Mutating a nanobody against a Bacillus group-specific protein

The target was a group-specific protein from Bacillus, or possibly one domain of it: MNTTQNMQKERIKEELIRFCKEGVYTDGFNAEFQEELIKNADKIADILISDECQVDMDNLKDEIEDAIRVYVLLR

The starting binder was a 117-residue nanobody: QLQLVESGGGLVQAGGSLRLSCTASGSISPTGWFRQGPGKEREFVAYIKRYSGETYYADSVKGRFTISRDNAKNTLYLQMNSLKSEDTAVYYCAAYSRENLKVPSVWGKGTRVTVSS

Computed backbone of the complex, before any changes:
């Protein structure tokens, strides 16, 4: 993973953690799911980081939602 | 009214191929295929990210199934090759909402796939 991808990954993790703590996600999940997402933020961010596709940092909320869905489907 | 309509299911011999389609009405965008075999729980088959188009598969179908989409037609596809009897199931397409990231909020009626030996 190159330096640009590492910087994007850290920002993605920060945004995910912030959304979880601030209650931005309003789905039917509980505090336990929010804690799971925070605990696995590194793994979730890795789902977004790809050599094939650039992460759209201007639409980060939508990208994070996709990554969470993939994480849930594959866990 | 939000609807997903699957088509393309049928009877096929083992080793054969089928292509499933899922057409959405309204502003929904289906992103996943699931299936339910006889006496089994519904299981994940394939997912395509809304934004990047990157694809993910259950281990049991990797290398044989391909999910794709045509955004102009609001249609999701599942190309199924090298079919096995274990692939016999009702196949569902699904869409998520922001209200629940754990499970899809919109499901199609399903299309039956039967793979005979």
């Amino acid at each position: 993973m190159n330096t640009t991808q590492n910087m994007q990954k850290e920002r993605i993790k920060e945004e995910l953690i912030r959304f979880c703590k601030e209650g931005v996600y309003t789905d039917g999940f509980n505090a336990e799911f929010q804690e799971e997402l925070i605990k696995n933020a590194d793994k979730i961010a890795d789902i977004l980081i790809s050599d094939e596709c650039q992460v759209d940092m201007d639409n980060l909320k939508d990208e994070i939602e996709d990554a969470i869905r993939v994480y849930v489907l594959l866990r | 009214q939000l609807q997903l309509v699957e088509s393309g299911g049928g009877l096929v011999q083992a080793g054969g191929s089928l292509r499933l389609s899922c057409t959405a009405s309204g502003s929904i965008s289906p992103t996943g295929w699931f299936r339910q075999g006889p006496g089994k729980e519904r299981e994940f088959v394939a997912y395509i990210k809304r934004y990047s188009g990157e694809t993910y598969y259950a281990d049991s179908v990797k290398g044989r199934f391909t999910i794709s989409r045509d955004n102009a037609k609001n249609t999701l596809y599942l190309q199924m090759n090298s079919l096995k009897s274990e692939d016999t199931a009702v196949y569902y397409c699904a869409a998520y909402s922001r209200e629940n990231l754990k499970v899809p909020s919109v499901w199609g009626k399903g299309t039956r796939v039967t793979v005979s030996s």

Residues are numbered sequentially along each chain, not by an antibody scheme. The site centred on a target helix carrying acidic D62, E63, E65 and D66, followed by R69 and hydrophobic V70, L73 and L74. It was flanked by the target's Y25 to G28 loop and its segment around I47 and C53. All structures and binding effects here were computational predictions, not measurements.

The first candidate combined Y47F and Y56H. Binder Y47 had hydrogen-bonded to target D66 and rested against R69, V70 and L73, while binder Y56 touched target V70 and L74. The takeaway was that predicted binding held steady, so neither mutation was kept. F47 lost the hydrogen bond but preserved the packing, and H56 still met target V70. The ring at position 47 may matter more than its hydroxyl.

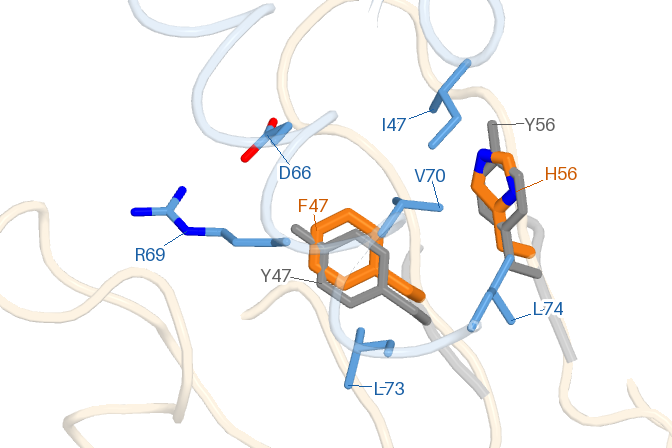
Y47F and Y56H near target D66, V70 and L73, with old side chains gray, new ones orange and target residues blue. Throughout, dashed lines are the polar contacts of just the one model drawn; the text follows the consensus of the predictions, so the two can differ.

Next came R50L and E99R. The backbone of binder R50 had bonded to target D66, and binder E99 had grazed the target's T26 to G28. The computed binding call was a large loss. No reliable pose emerged, so contacts could not explain it.

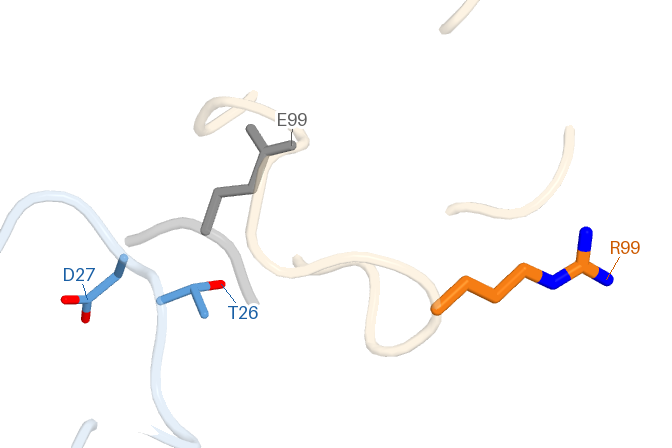
E99R near target T26 and D27, with the variant laid onto the earlier pose.

K49Y and K102L replaced two binder lysines. K49 had bonded to the backbone of target I47 and touched D66, and K102 lay against target F33. Against the best design so far, the pair was predicted to be about equivalent. Y49 covered target L48, D66, A67 and V70, and L102 kept the F33 contact, suggesting that neither positive charge was essential.

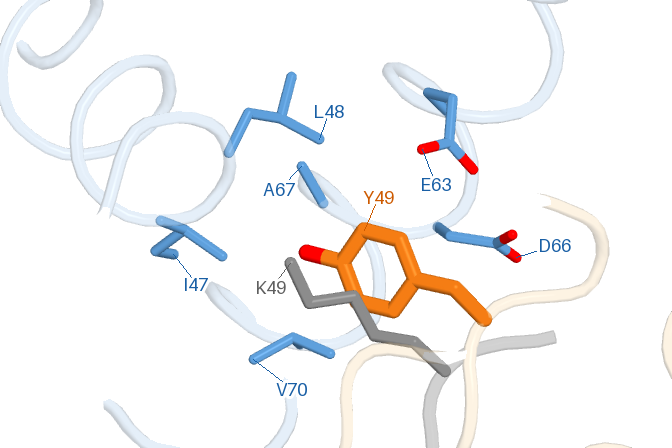
K49Y among target I47, L48, D66 and V70.

S52N and E99D changed a serine touching target C53 and the glutamate at the edge of the target's T26 loop. This variant brought no real gain or loss in modelled binding. Both new side chains only brushed the target, which may be why they mattered little.

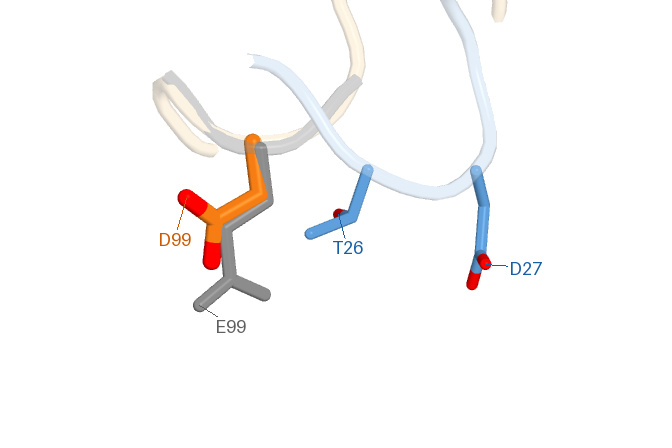
E99D beside target T26 and D27.

R50V and Y96H altered the arginine whose backbone bonded to target D66 and a tyrosine lying against target R69. They made the binder less sticky in the prediction. V50 kept the backbone bond and H96 still met R69, so the contacts offered no clear explanation.

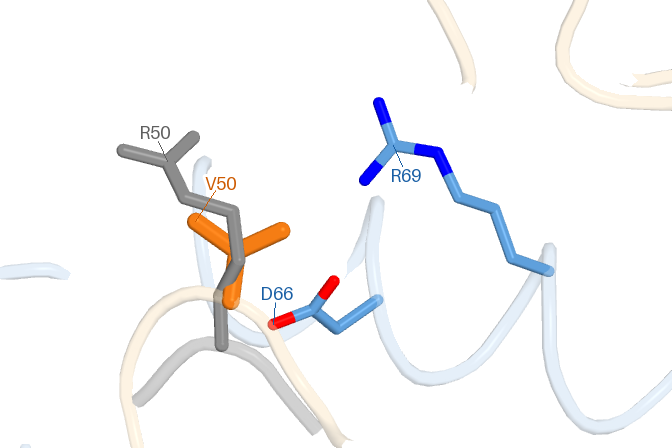
R50V beside target D66 and R69.

Y51S and R98L followed. Binder Y51 had bonded through its backbone to target D66, and R98 had formed salt bridges with target D62 and E65. Here predicted binding deteriorated. S51 and L98 hardly reached the target. Losing a positive partner for the acidic helix was a plausible cause, though the smaller residue at 51 may have contributed.

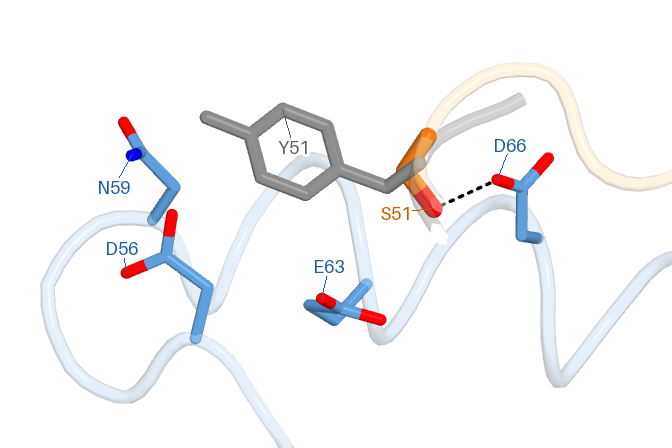
Y51S near target D56, N59, E63 and D66.

Y96R and N100F replaced the ring against target R69 and an asparagine skimming target D27 and G28. The call was a large predicted loss, with no dependable pose. Placing arginine beside the target's R69 could have caused repulsion, but the bulky F100 could not be excluded.

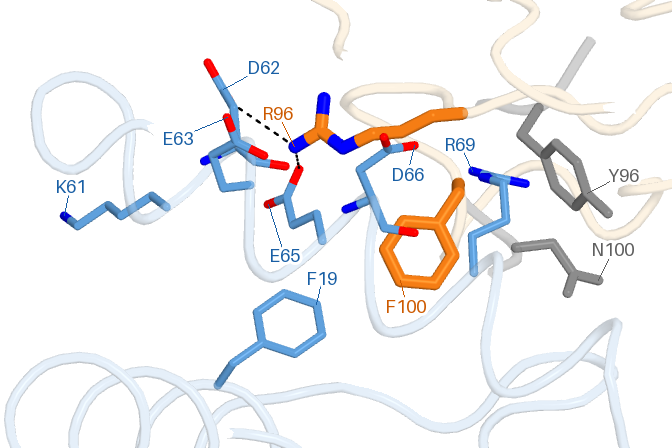
Y96R and N100F with target F19, E65, D66 and R69.

E54G and V103T came next. Binder E54 had sat near the similarly charged target E52, while V103 had no steady contact. Compared with the best design so far, predicted binding was stronger, and both mutations were carried forward. G54 only grazed target C53 and T103 made no steady contact, but binder S52 gained a hydrogen bond to target E63. Relief of repulsion, or glycine's backbone freedom, may have let the loop settle, although neither mutation was tested alone.

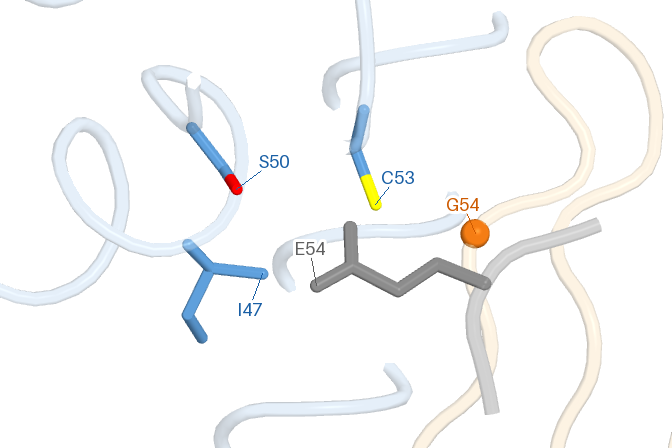
E54G near target I47, S50 and C53.

On this new background, Y47V and Y56M replaced the ring spanning target D66 to L73 and the ring now meeting target I47 and V70. The variant was dropped, as it was expected to bind far worse. The pose shifted, binder V47 touched only target V70, and M56 only target I47. Binder F44 also left target L73. The aromatic rings probably helped seat the binder on this hydrophobic patch.

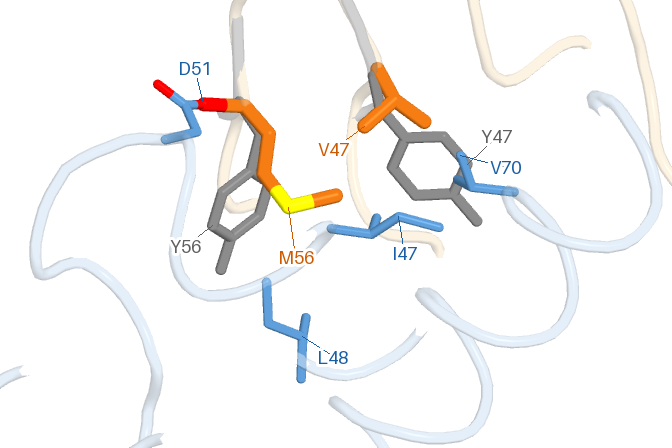
Y47V and Y56M near target I47, L48, D51 and V70, with the old binder laid onto the new pose.

G54L and L101V changed the glycine near target C53 and a leucine nestled among target F19, E65, I68 and R69. They left the modelled binder less sticky. L54 pressed against C53, V101 met target D27, F29, E65 and I68, and binder S52 lost its bond to target E63. Bulk at 54 or shorter reach at 101 may have disturbed the fit.

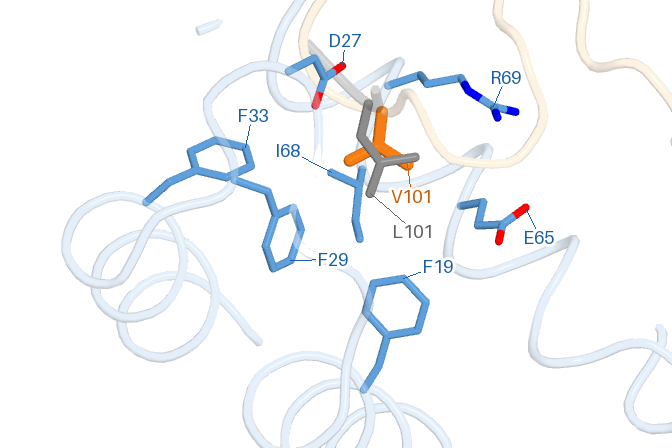
L101V among target F19, F29, E65 and I68.

Y51N was then paired with T55I. Binder Y51 now touched target N59 and hydrogen-bonded to D62, while T55 had no steady partner. Predicted binding stayed about level, and the pair was not kept. N51 preserved the N59 contact and the D62 bond, and I55 merely brushed target D51. A small amide could apparently do the tyrosine's polar work.

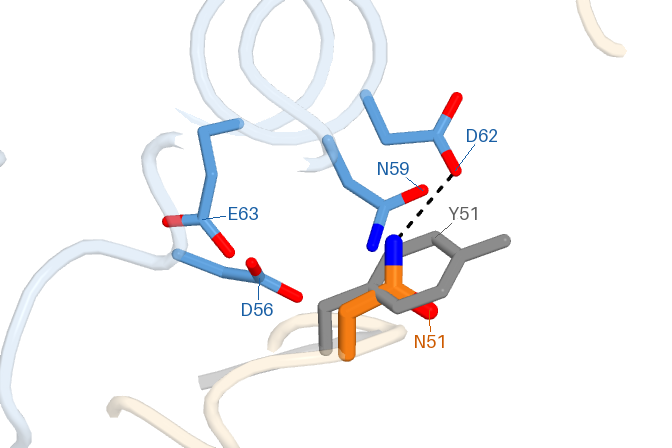
Y51N beside target D56, N59, D62 and E63.

S97D and K102A changed a serine whose backbone bonded to target R69 and a lysine resting on target G28 and F33. The computed call was essentially no change. D97 retained the backbone bond, which needs no particular side chain. A102 gave up the lysine's packing, suggesting that it was dispensable.

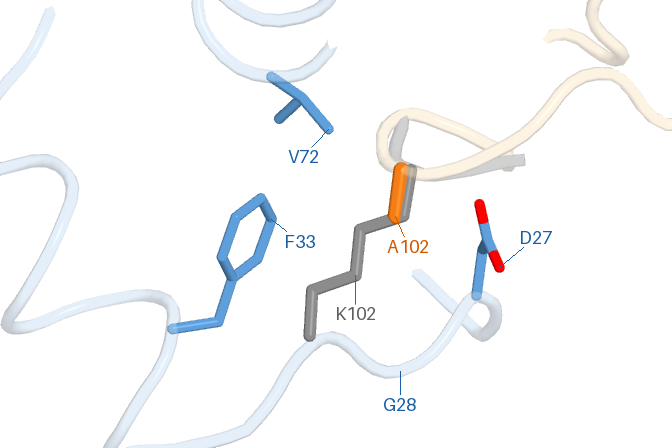
K102A near target G28, F33 and V72.

Y51N returned with Y96F, changing the tyrosines at target D62 and R69, respectively. Set against the best design so far, this candidate was predicted to bind more strongly and took its place. N51 bonded to D62 and F96 stayed on R69, while binder N100 gained hydrogen bonds to target T26 and R69, and T103 to target D27. Better seating of that binder loop was a possible reason. Since Y51N had been neutral alongside T55I, the benefit could not be assigned to it alone.

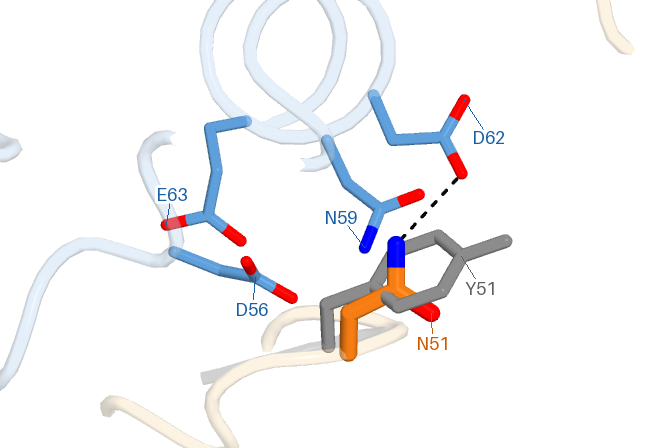
Y51N with target N59, D62 and E63.

Y47W and N51D altered the tyrosine lying across target D66, R69, V70 and L73 and the asparagine bonded to target D62. This variant was discarded, with far worse predicted binding and no trustworthy pose. Tryptophan may have been too large, and aspartate may have been repelled by the acidic helix.

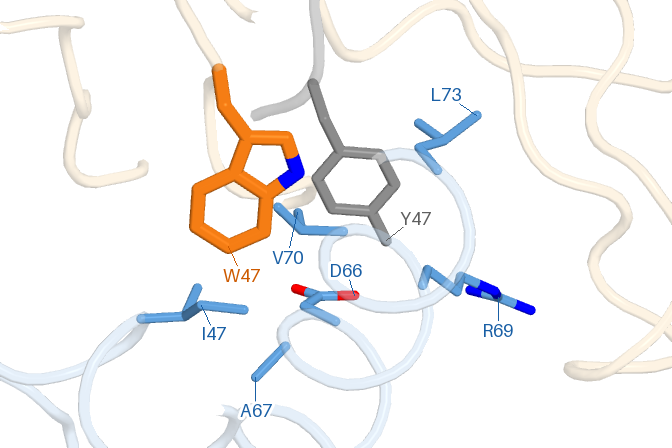
Y47W against target D66, R69, V70 and L73.

Y47V and Y56S replaced that same helix-spanning tyrosine and the one bonded to the backbone of target I47. The binder became much less sticky in the model. Binder V47 reached only target L73, S56 scarcely met the target, and binder R50 lost contacts with target D62. Again, removing both rings probably left the hydrophobic patch poorly covered.

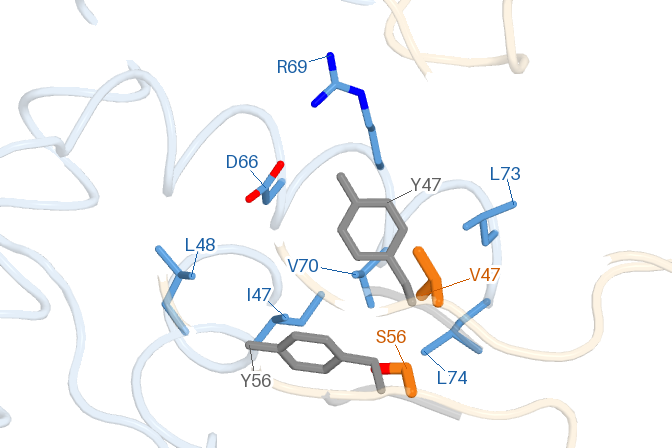
Y47V and Y56S near target I47, V70, L73 and L74.

N100V and L101R followed. Binder N100 had bonded to target T26 and R69, and L101 had lain among target Y25, F29, E65 and I68. The takeaway was a sharp decline in predicted binding. V100 touched only target E65, and R101 only target D27. A charged side chain likely suited the leucine's largely nonpolar niche poorly, and the lost bonds at 100 may have added to the cost.

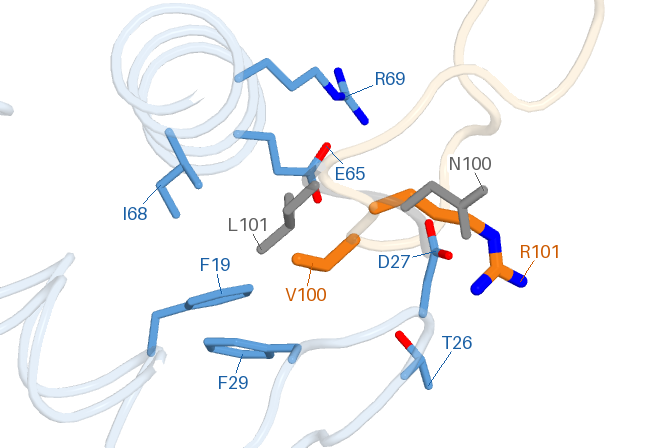
N100V and L101R among target T26, D27, F29, E65 and I68.

K49N came with F96Y, which restored the original tyrosine. Binder K49 had touched target L48 and D66 and formed a salt bridge with E63, while F96 lay on target R69. The binding call was a predicted gain, and both were carried forward. N49 touched D66, Y96 kept R69, and binder N51 gained contact with target D56. A compact neutral residue at 49 may have fitted well enough to offset the lost salt bridge, though the restored hydroxyl could also have helped.

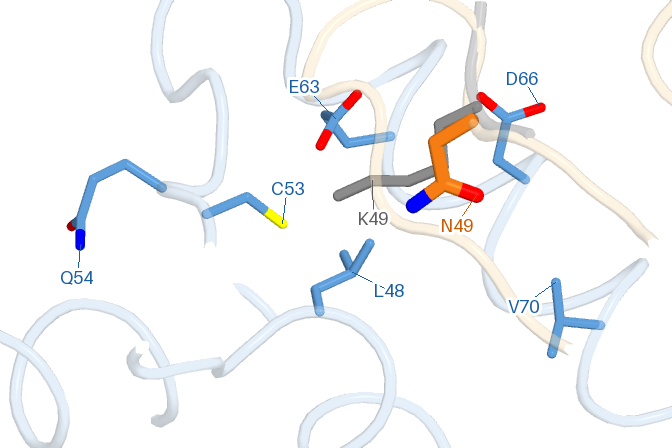
K49N near target L48, E63 and D66.

R50K and Y96F were tried together. Binder R50 by now formed salt bridges with target D62, E65 and D66, and Y96 rested on target R69. Relative to the best design so far, computed binding was far weaker. K50 only grazed D66, and binder N51 lost its hold on target D56, N59 and D62, while F96 met target R69 and L73. Since F96 had been tolerated earlier, the likelier cause was lysine's inability to reproduce arginine's broad hydrogen bonding.

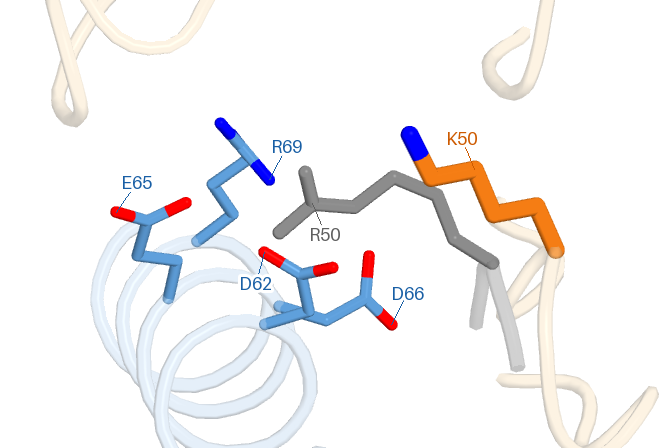
R50K facing target D62, E65, D66 and R69.

N49D and Y96V changed the residues against target D66 and R69, respectively. The variant was dropped for far poorer predicted binding, and it could not be placed reliably. A new negative charge beside D66, loss of the ring at 96, or both could have been responsible.

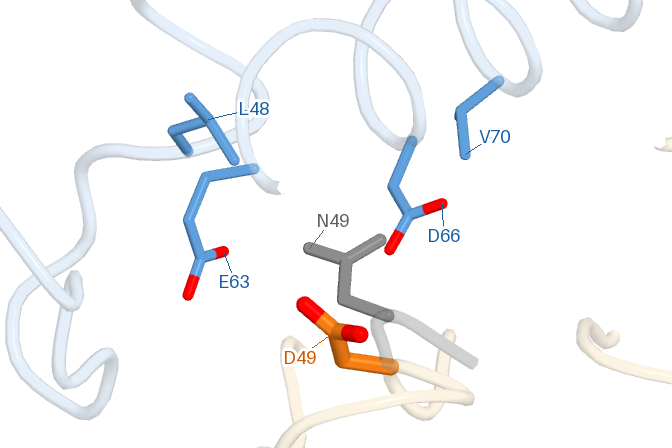
N49D near target L48, E63, D66 and V70.

The best design overall carried K49N, Y51N, E54G and V103T. Its interface was modelled with confidence, and it was predicted to bind far better than the start: QLQLVESGGGLVQAGGSLRLSCTASGSISPTGWFRQGPGKEREFVAYINRNSGGTYYADSVKGRFTISRDNAKNTLYLQMNSLKSEDTAVYYCAAYSRENLKTPSVWGKGTRVTVSS

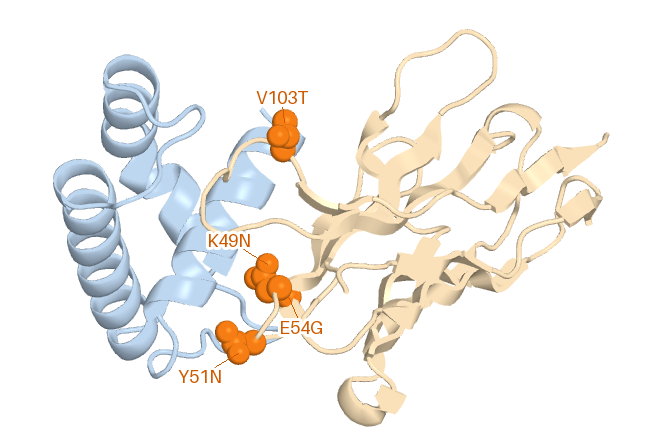
The final complex, with the target pale blue, the binder pale orange and side chains that differ from the start as orange spheres.

For this target, the predictions favored aromatic cover on the hydrophobic end of the helix, supplied by binder F34, F44, Y47 and Y56. Position 47 appeared to want a ring the size of tyrosine or phenylalanine, as did position 96 against target R69. They favored arginines at binder 50 and 98 facing the target's acidic D62 and E65, asparagine at 100 beside target D27, and leucine at 101 against target I68. Around binder R50, compact neutral residues did best: asparagine at 49 and 51, and glycine at 54. Binder positions 97 and 102 were more forgiving.

Because mutations came in pairs, each single-position preference remains an inference. With that caution, the predictions argued against acidic residues at binder 49, 51 or 54, removing the rings at 47 and 56 together, shortening or charging L101, and replacing R50, even with lysine.